# Mutations in a Minibinder Against a NifU C-Terminal Domain Protein

The target is the NIF system FeS cluster assembly NifU C-terminal domain-containing protein, from Archaea.

Target sequence: MTEVDREMILASVGPVQAVLDAHDGEVNVVSTEGGIISISLEGGCTGCSATPMTAMQIYYSLMKLEEVKDVIFLNGEFPEYMRAFIDDKLKLENE

Starting design, a minibinder of 64 residues: SALANMSDNEREIMDLYFDFYRKLIRAGVSPEDAERAKEEMIRYLSELYPEFSEDDVREFFALQ

In silico complex, binder last:
């Protein structure tokens, strides 16, 4: 079972933390088991409009890592049209 | 301008959000929704990269 380094995950999303800090928010890495990264976006901006944009960047940044198989947001909204956009973008970049 | 100092990593992310904006337009969202999404992206990117003001990000989008 491949274990993803939690520190590598935090480094990959580091720039996003600055946005969350401005809104009293936090990126919490809840699980990395089997390369499935479970993220909780927490803090004072729960449900704010910045959350989908943050989730999109986190998804993009983490799914580029070979060790990462999938990213799941446990709370906060990550719309399927954003996921589909990122999935297509990454597929084209790999071709 | 501040855009002259943009790193490759910063450009990659700026391009990501511009491509998403173009995707929304091609999908036929209303002009009001497209403008709102653009303004949200501009604000987000200026918070992400404090060295770029909202006007700098808006300029980047206009040059694409």
């Amino acid at each position: 079972m491949t274990e993803v380094d939690r520190e590598m995950i935090l480094a990959s999303v580091g720039p996003v933390q600055a946005v969350l800090d401005a809104h009293d928010g936090e990126v919490n890495v809840v699980s990395t088991e089997g390369g499935i990264i479970s993220i909780s976006l927490e803090g004072g901006c729960t449900g704010c409009s910045a959350t989908p944009m943050t989730a999109m960047q986190i998804y993009y940044s983490l799914m580029k890592l070979e060790e990462v198989k999938d990213v799941i947001f446990l709370n906060g909204e990550f719309p399927e049209y954003m996921r589909a956009f990122i999935d297509d973008k990454l597929k084209l970049e790999n071709e | 301008s501040a855009l002259a100092n943009m790193s490759d990593n910063e450009r990659e992310i700026m391009d990501l959000y511009f491509d998403f904006y173009r995707k929304l337009i091609r999908a036929g969202v209303s002009p009001e929704d497209a403008e709102r999404a653009k303004e949200e992206m501009i604000r987000y990117l200026s918070e992400l990269y404090p060295e770029f003001s909202e006007d700098d990000v808006r300029e980047f989008f206009a040059l694409q």

Every structure and every outcome described here was computed, and no measured affinity stands behind any of them.

1. The first design carried L48->A, on helix 2 of the binder. Predicted affinity increased, and A48 entered the current lead. L48 had packed against the target's P15, V16, V19 and Q57, whereas A48 touched only P15. Nearby, the binder's Y49 gained packing on P15 and a hydrogen bond to Q57, and L16 reached M56, while K23 lost its salt bridge with D88. The smaller side chain may have made room for Y49 to settle against the target.

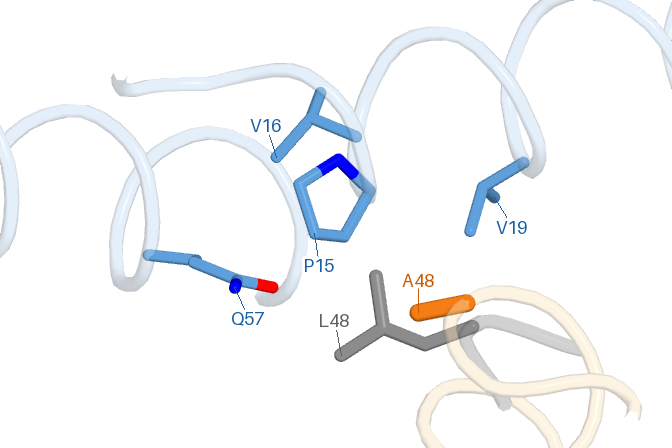
Close-up of L48->A, with the old side chain gray, the new one orange, and target residues P15, V16, V19 and Q57 blue. Here and below, any dashes link polar atoms that lie close in one sampled model; some don't hold up in repeat predictions, and the text doesn't count them.

2. The next design combined I13->S and L16->Y, both on helix 1, with E40->L on helix 2. Predicted binding was far weaker, and the current lead stayed as it was. In the lead, I13 packed on the target's Y60, L16 on M56, Y60, F85, I86 and K89, and E40 on S49. The model could not place the new complex reliably, so its contacts cannot be read. Exchanging greasy I13 for small, polar serine may have cost packing, but the three mutations cannot be separated.

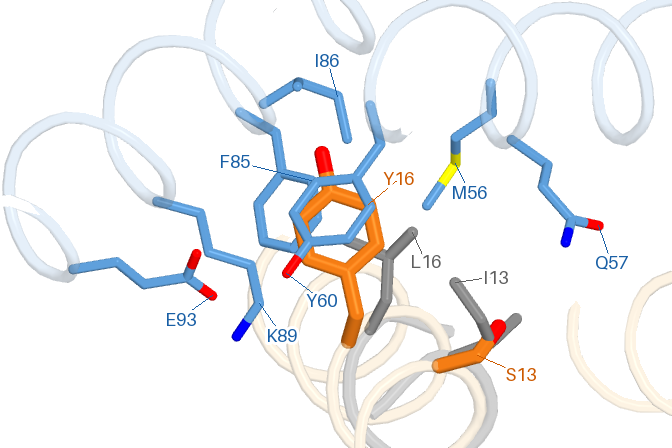
Close-up of I13->S and L16->Y, laid onto the earlier design's pose, near target residues Y60, F85, I86 and K89.

3. On helix 1, Y17->F removed a single hydroxyl group. The modelled interface improved, and F17 joined the current lead. The side chain of Y17 had made hydrogen bonds to the backbone of the target's M53 and Q57, and its ring had packed on M53 and M56. F17 gave up the hydrogen bonds but packed on M53, M56 and Q57; elsewhere, L16 lost its contact with I86. A wholly nonpolar ring probably suits this largely greasy patch better than one carrying a hydroxyl.

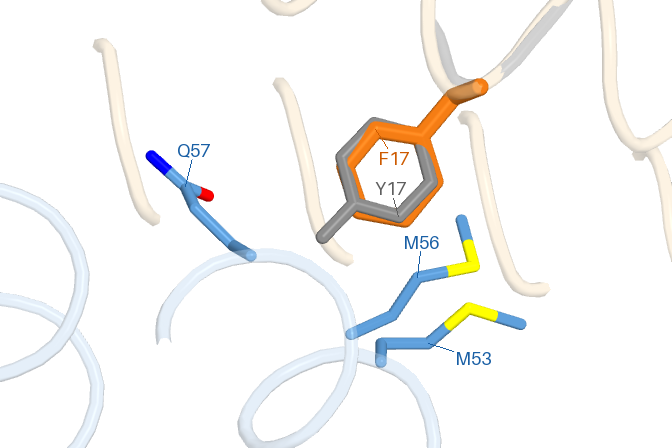
Close-up of Y17->F near target residues M53, M56 and Q57.

4. N9->E put a negative charge near the start of helix 1. Predicted affinity was essentially unchanged, and the mutation was not carried forward. Neither N9 nor E9 held a steady contact with the target, so the new charge probably had no close partner to attract or repel.

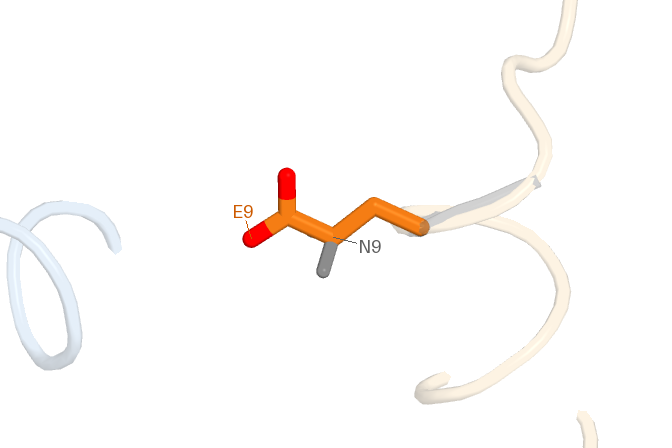
Close-up of N9->E, where no target residue is close enough to be drawn.

5. D15->S, also on helix 1, took a negative charge away. The modelled interface neither gained nor lost appreciably, and the current lead kept D15. That aspartate had only grazed the target's K89, and S15 made no steady contact at all. The attraction between D15 and K89 was probably too slight to matter.

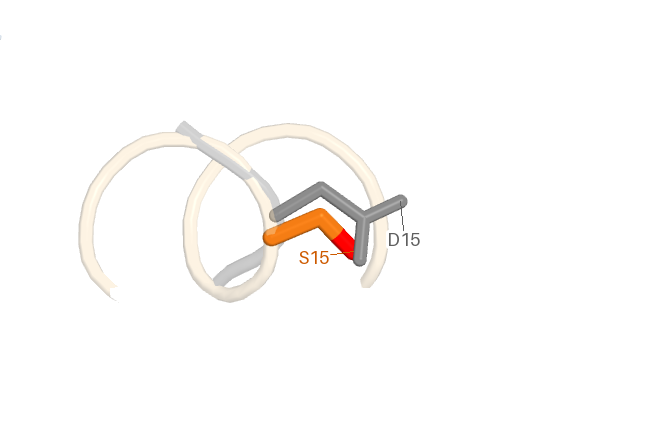
Close-up of D15->S, where no target residue is close enough to be drawn.

6. Y44->S replaced a large aromatic side chain on helix 2 with a very small one. Predicted binding became far weaker, and Y44 was kept. Y44 had packed on the target's V19, M53, T54 and Q57 and made a hydrogen bond to Q57. S44 kept only slight contact with V19 and M53, and a new contact between L16 and I86 did not make up for the loss. Serine is probably too small to fill this space.

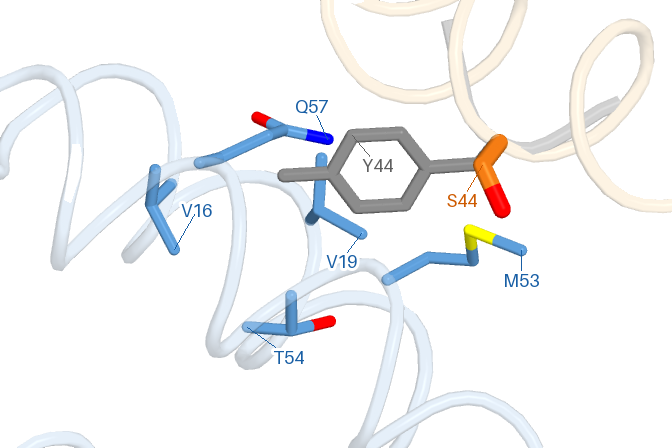
Close-up of Y44->S near target residues V16, V19, M53, T54 and Q57.

7. K23->I, on helix 1, exchanged a charged side chain for a greasy one. Predicted affinity hardly moved, so the current lead was left alone. Both side chains packed on the target's F85. Farther along the helix, E12 lost its packing on Y60 and its hydrogen bond to it, but also moved away from the like charge of E93. Those shifts may have offset one another, though the contacts do not settle the matter.

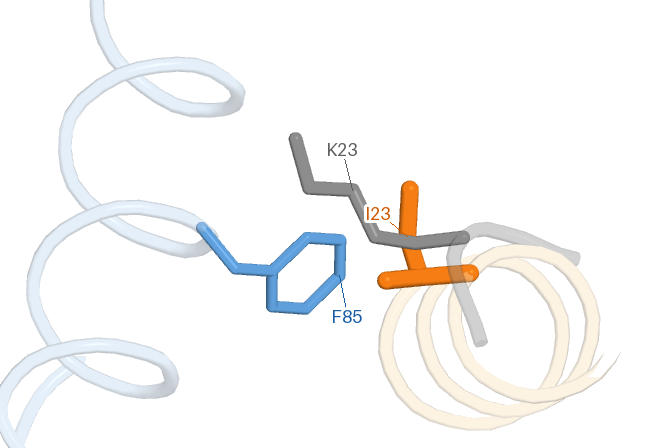
Close-up of K23->I near target residue F85.

8. This design joined D19->F on helix 1 to Y44->S and A48->L on helix 2. The modelled interface deteriorated severely, and none of the three was kept. In the lead, D19 packed on the target's F85 and formed a salt bridge with K89, Y44 packed on V19, M53, T54 and Q57 with a hydrogen bond to Q57, and A48 touched P15. No dependable arrangement of the new complex emerged. Y44->S had already been very damaging alone, so it may account for much of the loss; the share of the other two is unknown.

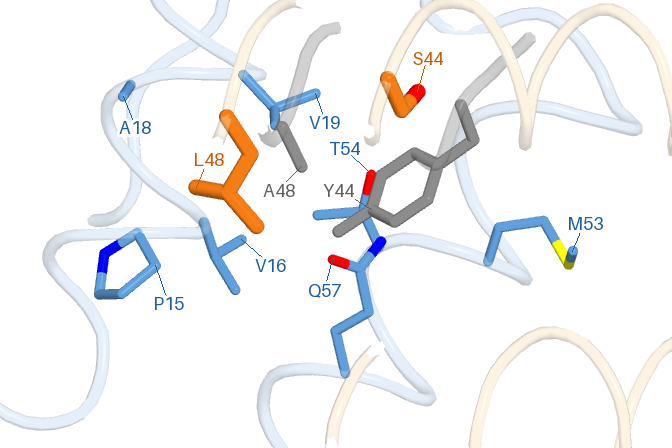
Close-up of Y44->S and A48->L near target residues P15, V19, M53, T54 and Q57.

9. E12->I and K23->S, on helix 1, were tried together with Y44->H on helix 2. Predicted binding was stronger, and all three mutations entered the current lead. E12 had packed on the target's Y60 and K64, with a hydrogen bond to Y60 and a salt bridge with K64, but it also lay near the like charge of E93. I12 simply packed on Y60. S23 kept the contact with F85, while H44 kept M53, T54 and the hydrogen bond to Q57 but lost V19. Relief from the repulsion at E93 may have helped, but no single mutation can be given the credit.

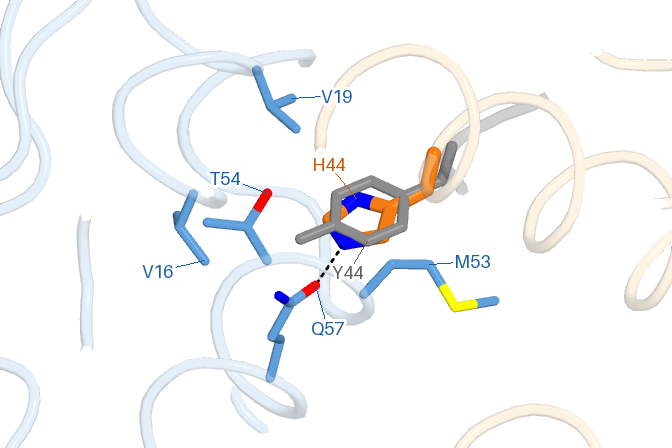
Close-up of Y44->H near target residues V16, V19, M53, T54 and Q57.

10. F17->H and F20->Y, on helix 1, were combined with A48->G on helix 2. Predicted affinity decreased sharply, and the current lead was retained. There, F17 packed on the target's M53, M56 and Q57, F20 on M56, Y81, M82 and F85, and A48 on P15. The model offered no trustworthy placement of the altered binder. Adding polar groups at two greasy contact points may have been costly, but the trial does not show which mutation did the harm.

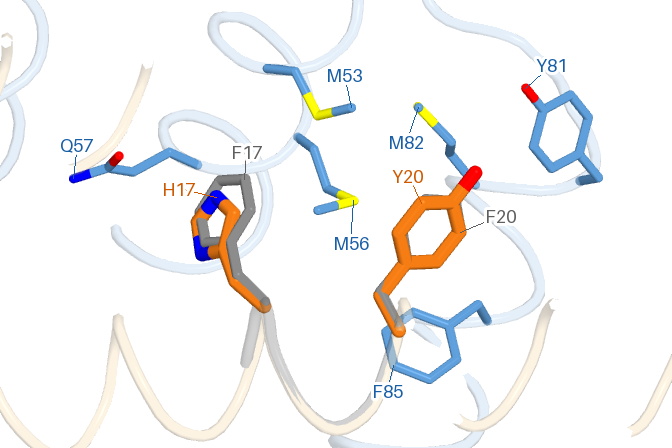
Close-up of F17->H and F20->Y, laid onto the earlier design's pose, near target residues M53, M56, Q57, Y81, M82 and F85.

11. F20->R changed one residue on helix 1, from aromatic to positively charged. The modelled interface deteriorated greatly, and F20 remained. F20 had packed on the target's M56, Y81, M82 and F85; with R20, the position of the binder became too uncertain to interpret. A charged side chain is probably a poor match for such a greasy, aromatic site.

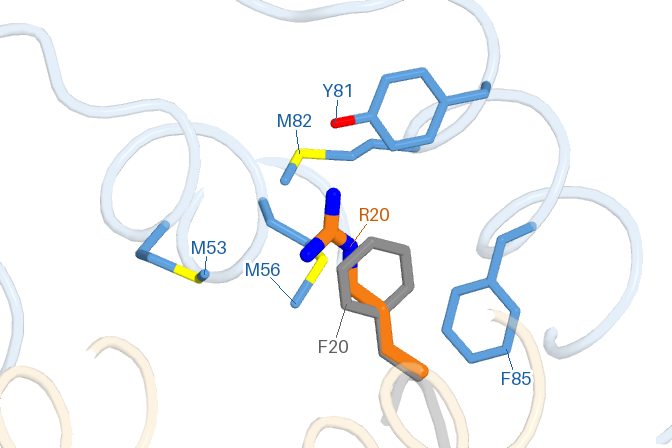
Close-up of F20->R, laid onto the earlier design's pose, near target residues M53, M56, Y81, M82 and F85.

12. D19->P placed a proline within helix 1. Predicted binding was much weaker, and D19 was retained. The aspartate had packed on the target's F85 and formed a salt bridge with K89, while the proline design gave no complex reliable enough to read. Proline tends to disrupt helices, so the damage may reach beyond the lost charge.

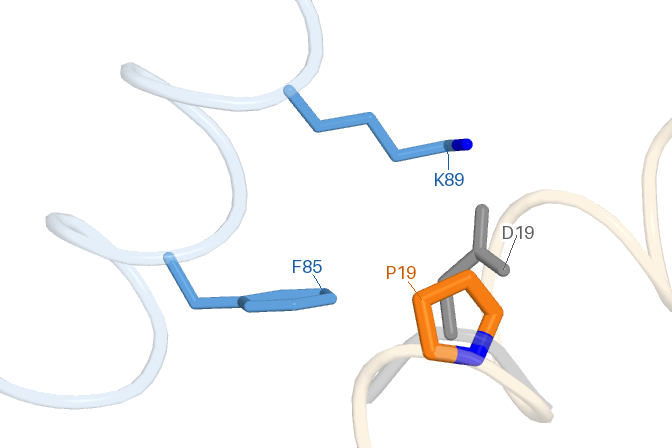
Close-up of D19->P near target residues F85 and K89.

13. Two mutations on helix 1, L16->Y and F17->L, were joined by E47->L on helix 2. Predicted affinity fell a long way, and the current lead did not change. In it, L16 packed on the target's Y60 and K89, F17 on M53, M56 and Q57, and E47 on V19 and H23, with a hydrogen bond to H23. The new contacts could not be modelled with confidence. Leucine cannot replace the polar interaction of E47, but the loss may equally have come from either of the other changes.

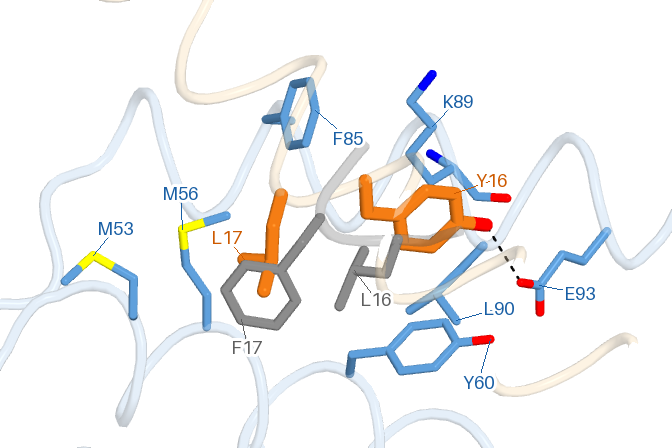
Close-up of L16->Y and F17->L near target residues M53, M56, Y60, F85 and K89.

14. Y49->F removed a hydroxyl group in the loop after helix 2. The modelled interface deteriorated, though not drastically, and Y49 was kept. Both rings packed on the target's P15, but only Y49 made a hydrogen bond to Q57. Losing that bond is the likeliest reason for the decline.

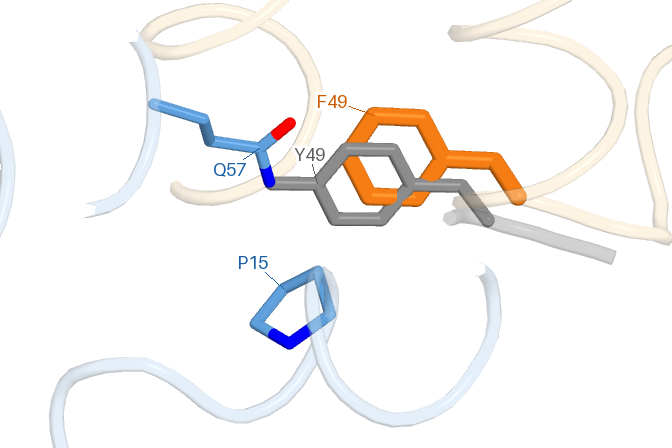
Close-up of Y49->F near target residues P15 and Q57.

15. L16->V and F20->V, on helix 1, came together with E47->Y on helix 2. Predicted binding was far weaker, and all three were set aside. V16 still packed on the target's Y60 and K89. V20 kept M56 and F85 but lost Y81 and M82. Y47 packed on V19 and A22, giving up H23 and the hydrogen bond to it, while L24 gained a contact with Y81. The smaller side chain at position 20 may have left space unfilled, but its share of the loss cannot be isolated.

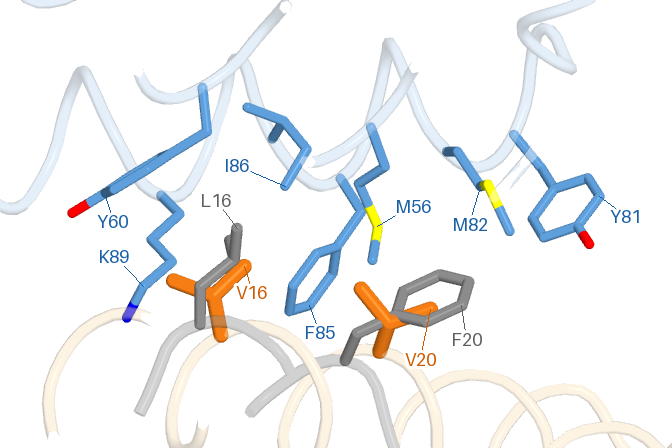
Close-up of L16->V and F20->V near target residues M56, Y60, Y81, M82, F85 and K89.

16. H44->F exchanged one aromatic ring on helix 2 for another without polar atoms. Predicted affinity decreased greatly, and H44 stayed in the current lead. F44 packed on the target's V19, M53 and T54, one residue more than H44, but the hydrogen bond to Q57 was gone. Y49 also lost its bond to Q57, and E47 its packing on V19. Position 44 probably needs a polar group for Q57 as well as a ring.

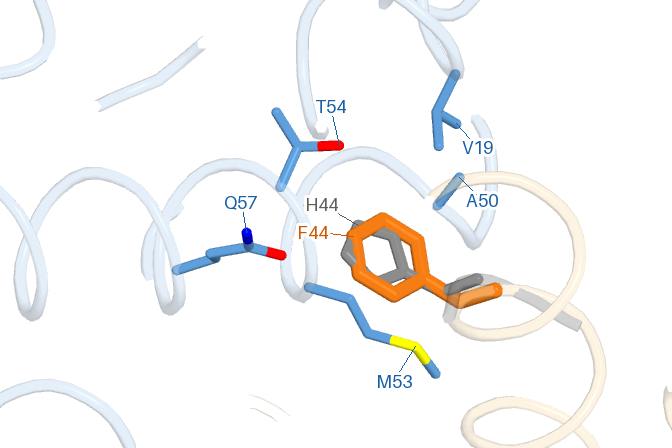
Close-up of H44->F near target residues V19, M53, T54 and Q57.

17. S23->M lengthened a side chain on helix 1. The prediction was about level with the current lead, which kept S23. S23 packed on the target's F85, and M23 touched both F85 and Y81. The added greasy contact brought no clear gain, and the contacts do not explain why.

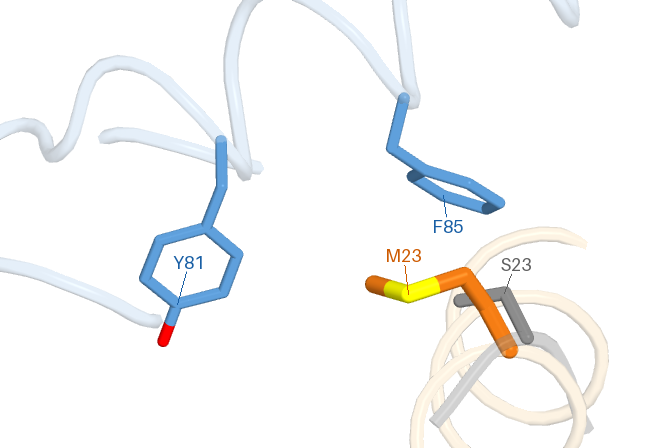
Close-up of S23->M near target residues Y81 and F85.

18. F17->M replaced a ring on helix 1 with a flexible, greasy chain. The modelled interface became much worse, and F17 was retained. M17 still packed on the target's M56 and Q57 but lost M53, while L16 gained I86. Methionine probably cannot reproduce the packing of a rigid aromatic ring here.

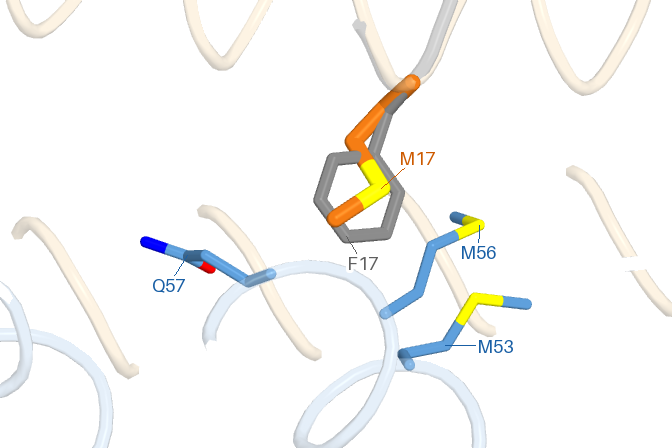
Close-up of F17->M near target residues M53, M56 and Q57.

19. D19->N on helix 1, A48->V on helix 2 and Y49->N in the following loop were tested together. Predicted binding was weaker, and the current lead was unchanged. N19 kept its packing on the target's F85 but not the salt bridge with K89. V48 touched P15 and V19, whereas N49 held no steady contact, losing both P15 and the bond to Q57. L16 gained M56, and E47 lost its hydrogen bond to H23. The loss of the Y49 contacts may have contributed, since Y49->F was also unfavorable, but the effects remain mixed.

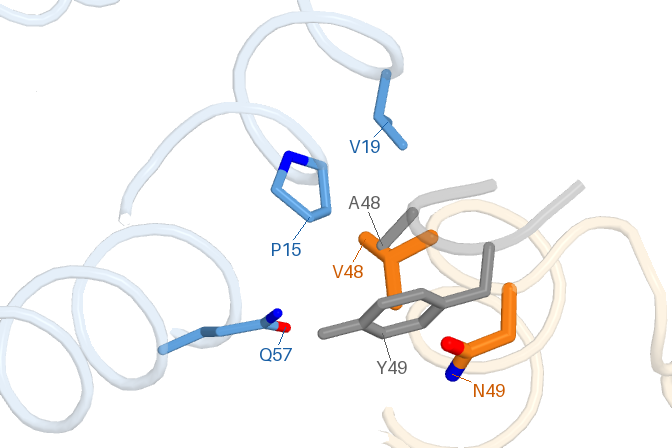
Close-up of A48->V and Y49->N near target residues P15, V19 and Q57.

The best design overall was therefore the lead carrying I12, F17, S23, H44 and A48. Its predicted affinity was far higher than that of the starting design.

Final design: SALANMSDNERIIMDLFFDFYRSLIRAGVSPEDAERAKEEMIRHLSEAYPEFSEDDVREFFALQ

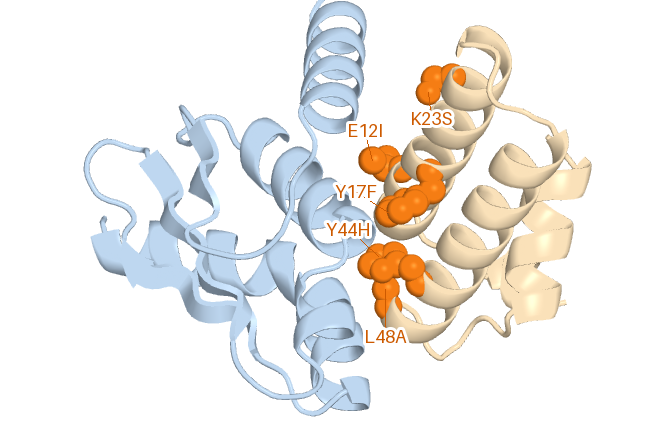
The whole final complex, with the target pale blue, the binder pale orange, and the side chains that differ from the start shown as orange spheres.

**What this target wants from a binder**

The predictions favor a greasy, aromatic face on helix 1. Position 17 should be phenylalanine, packed against the target's M53, M56 and Q57: tyrosine was less favorable and methionine much less so. Position 20 also favors phenylalanine, beside M56, Y81, M82 and F85. Arginine there was very unfavorable, while tyrosine and valine appeared only in losing combinations. Leucine at 16 is the safest choice on present evidence, although its replacements were never tested alone.

Helix 2 and the loop after it need polarity in the right places. Position 44 favors a ring that can also form a hydrogen bond with Q57; serine and phenylalanine each lacked part of that and were far worse. Tyrosine at 49 should keep its hydroxyl for Q57 and its ring for P15. At 48, small alanine was favored over leucine, while glycine and valine remain unresolved. Glutamate at 47, which bonds to H23, is worth keeping, with the caution that its replacements always came with other changes.

Around the edge, D19 pairs with K89, and proline there should be avoided. Isoleucine at 12 belongs to a favorable combination, but its own effect is unknown. Position 23 is tolerant, and positions 9 and 15 showed little effect in the changes tried. Overall, the predictions favor matching each side chain to its neighbors over simply adding greasy contacts.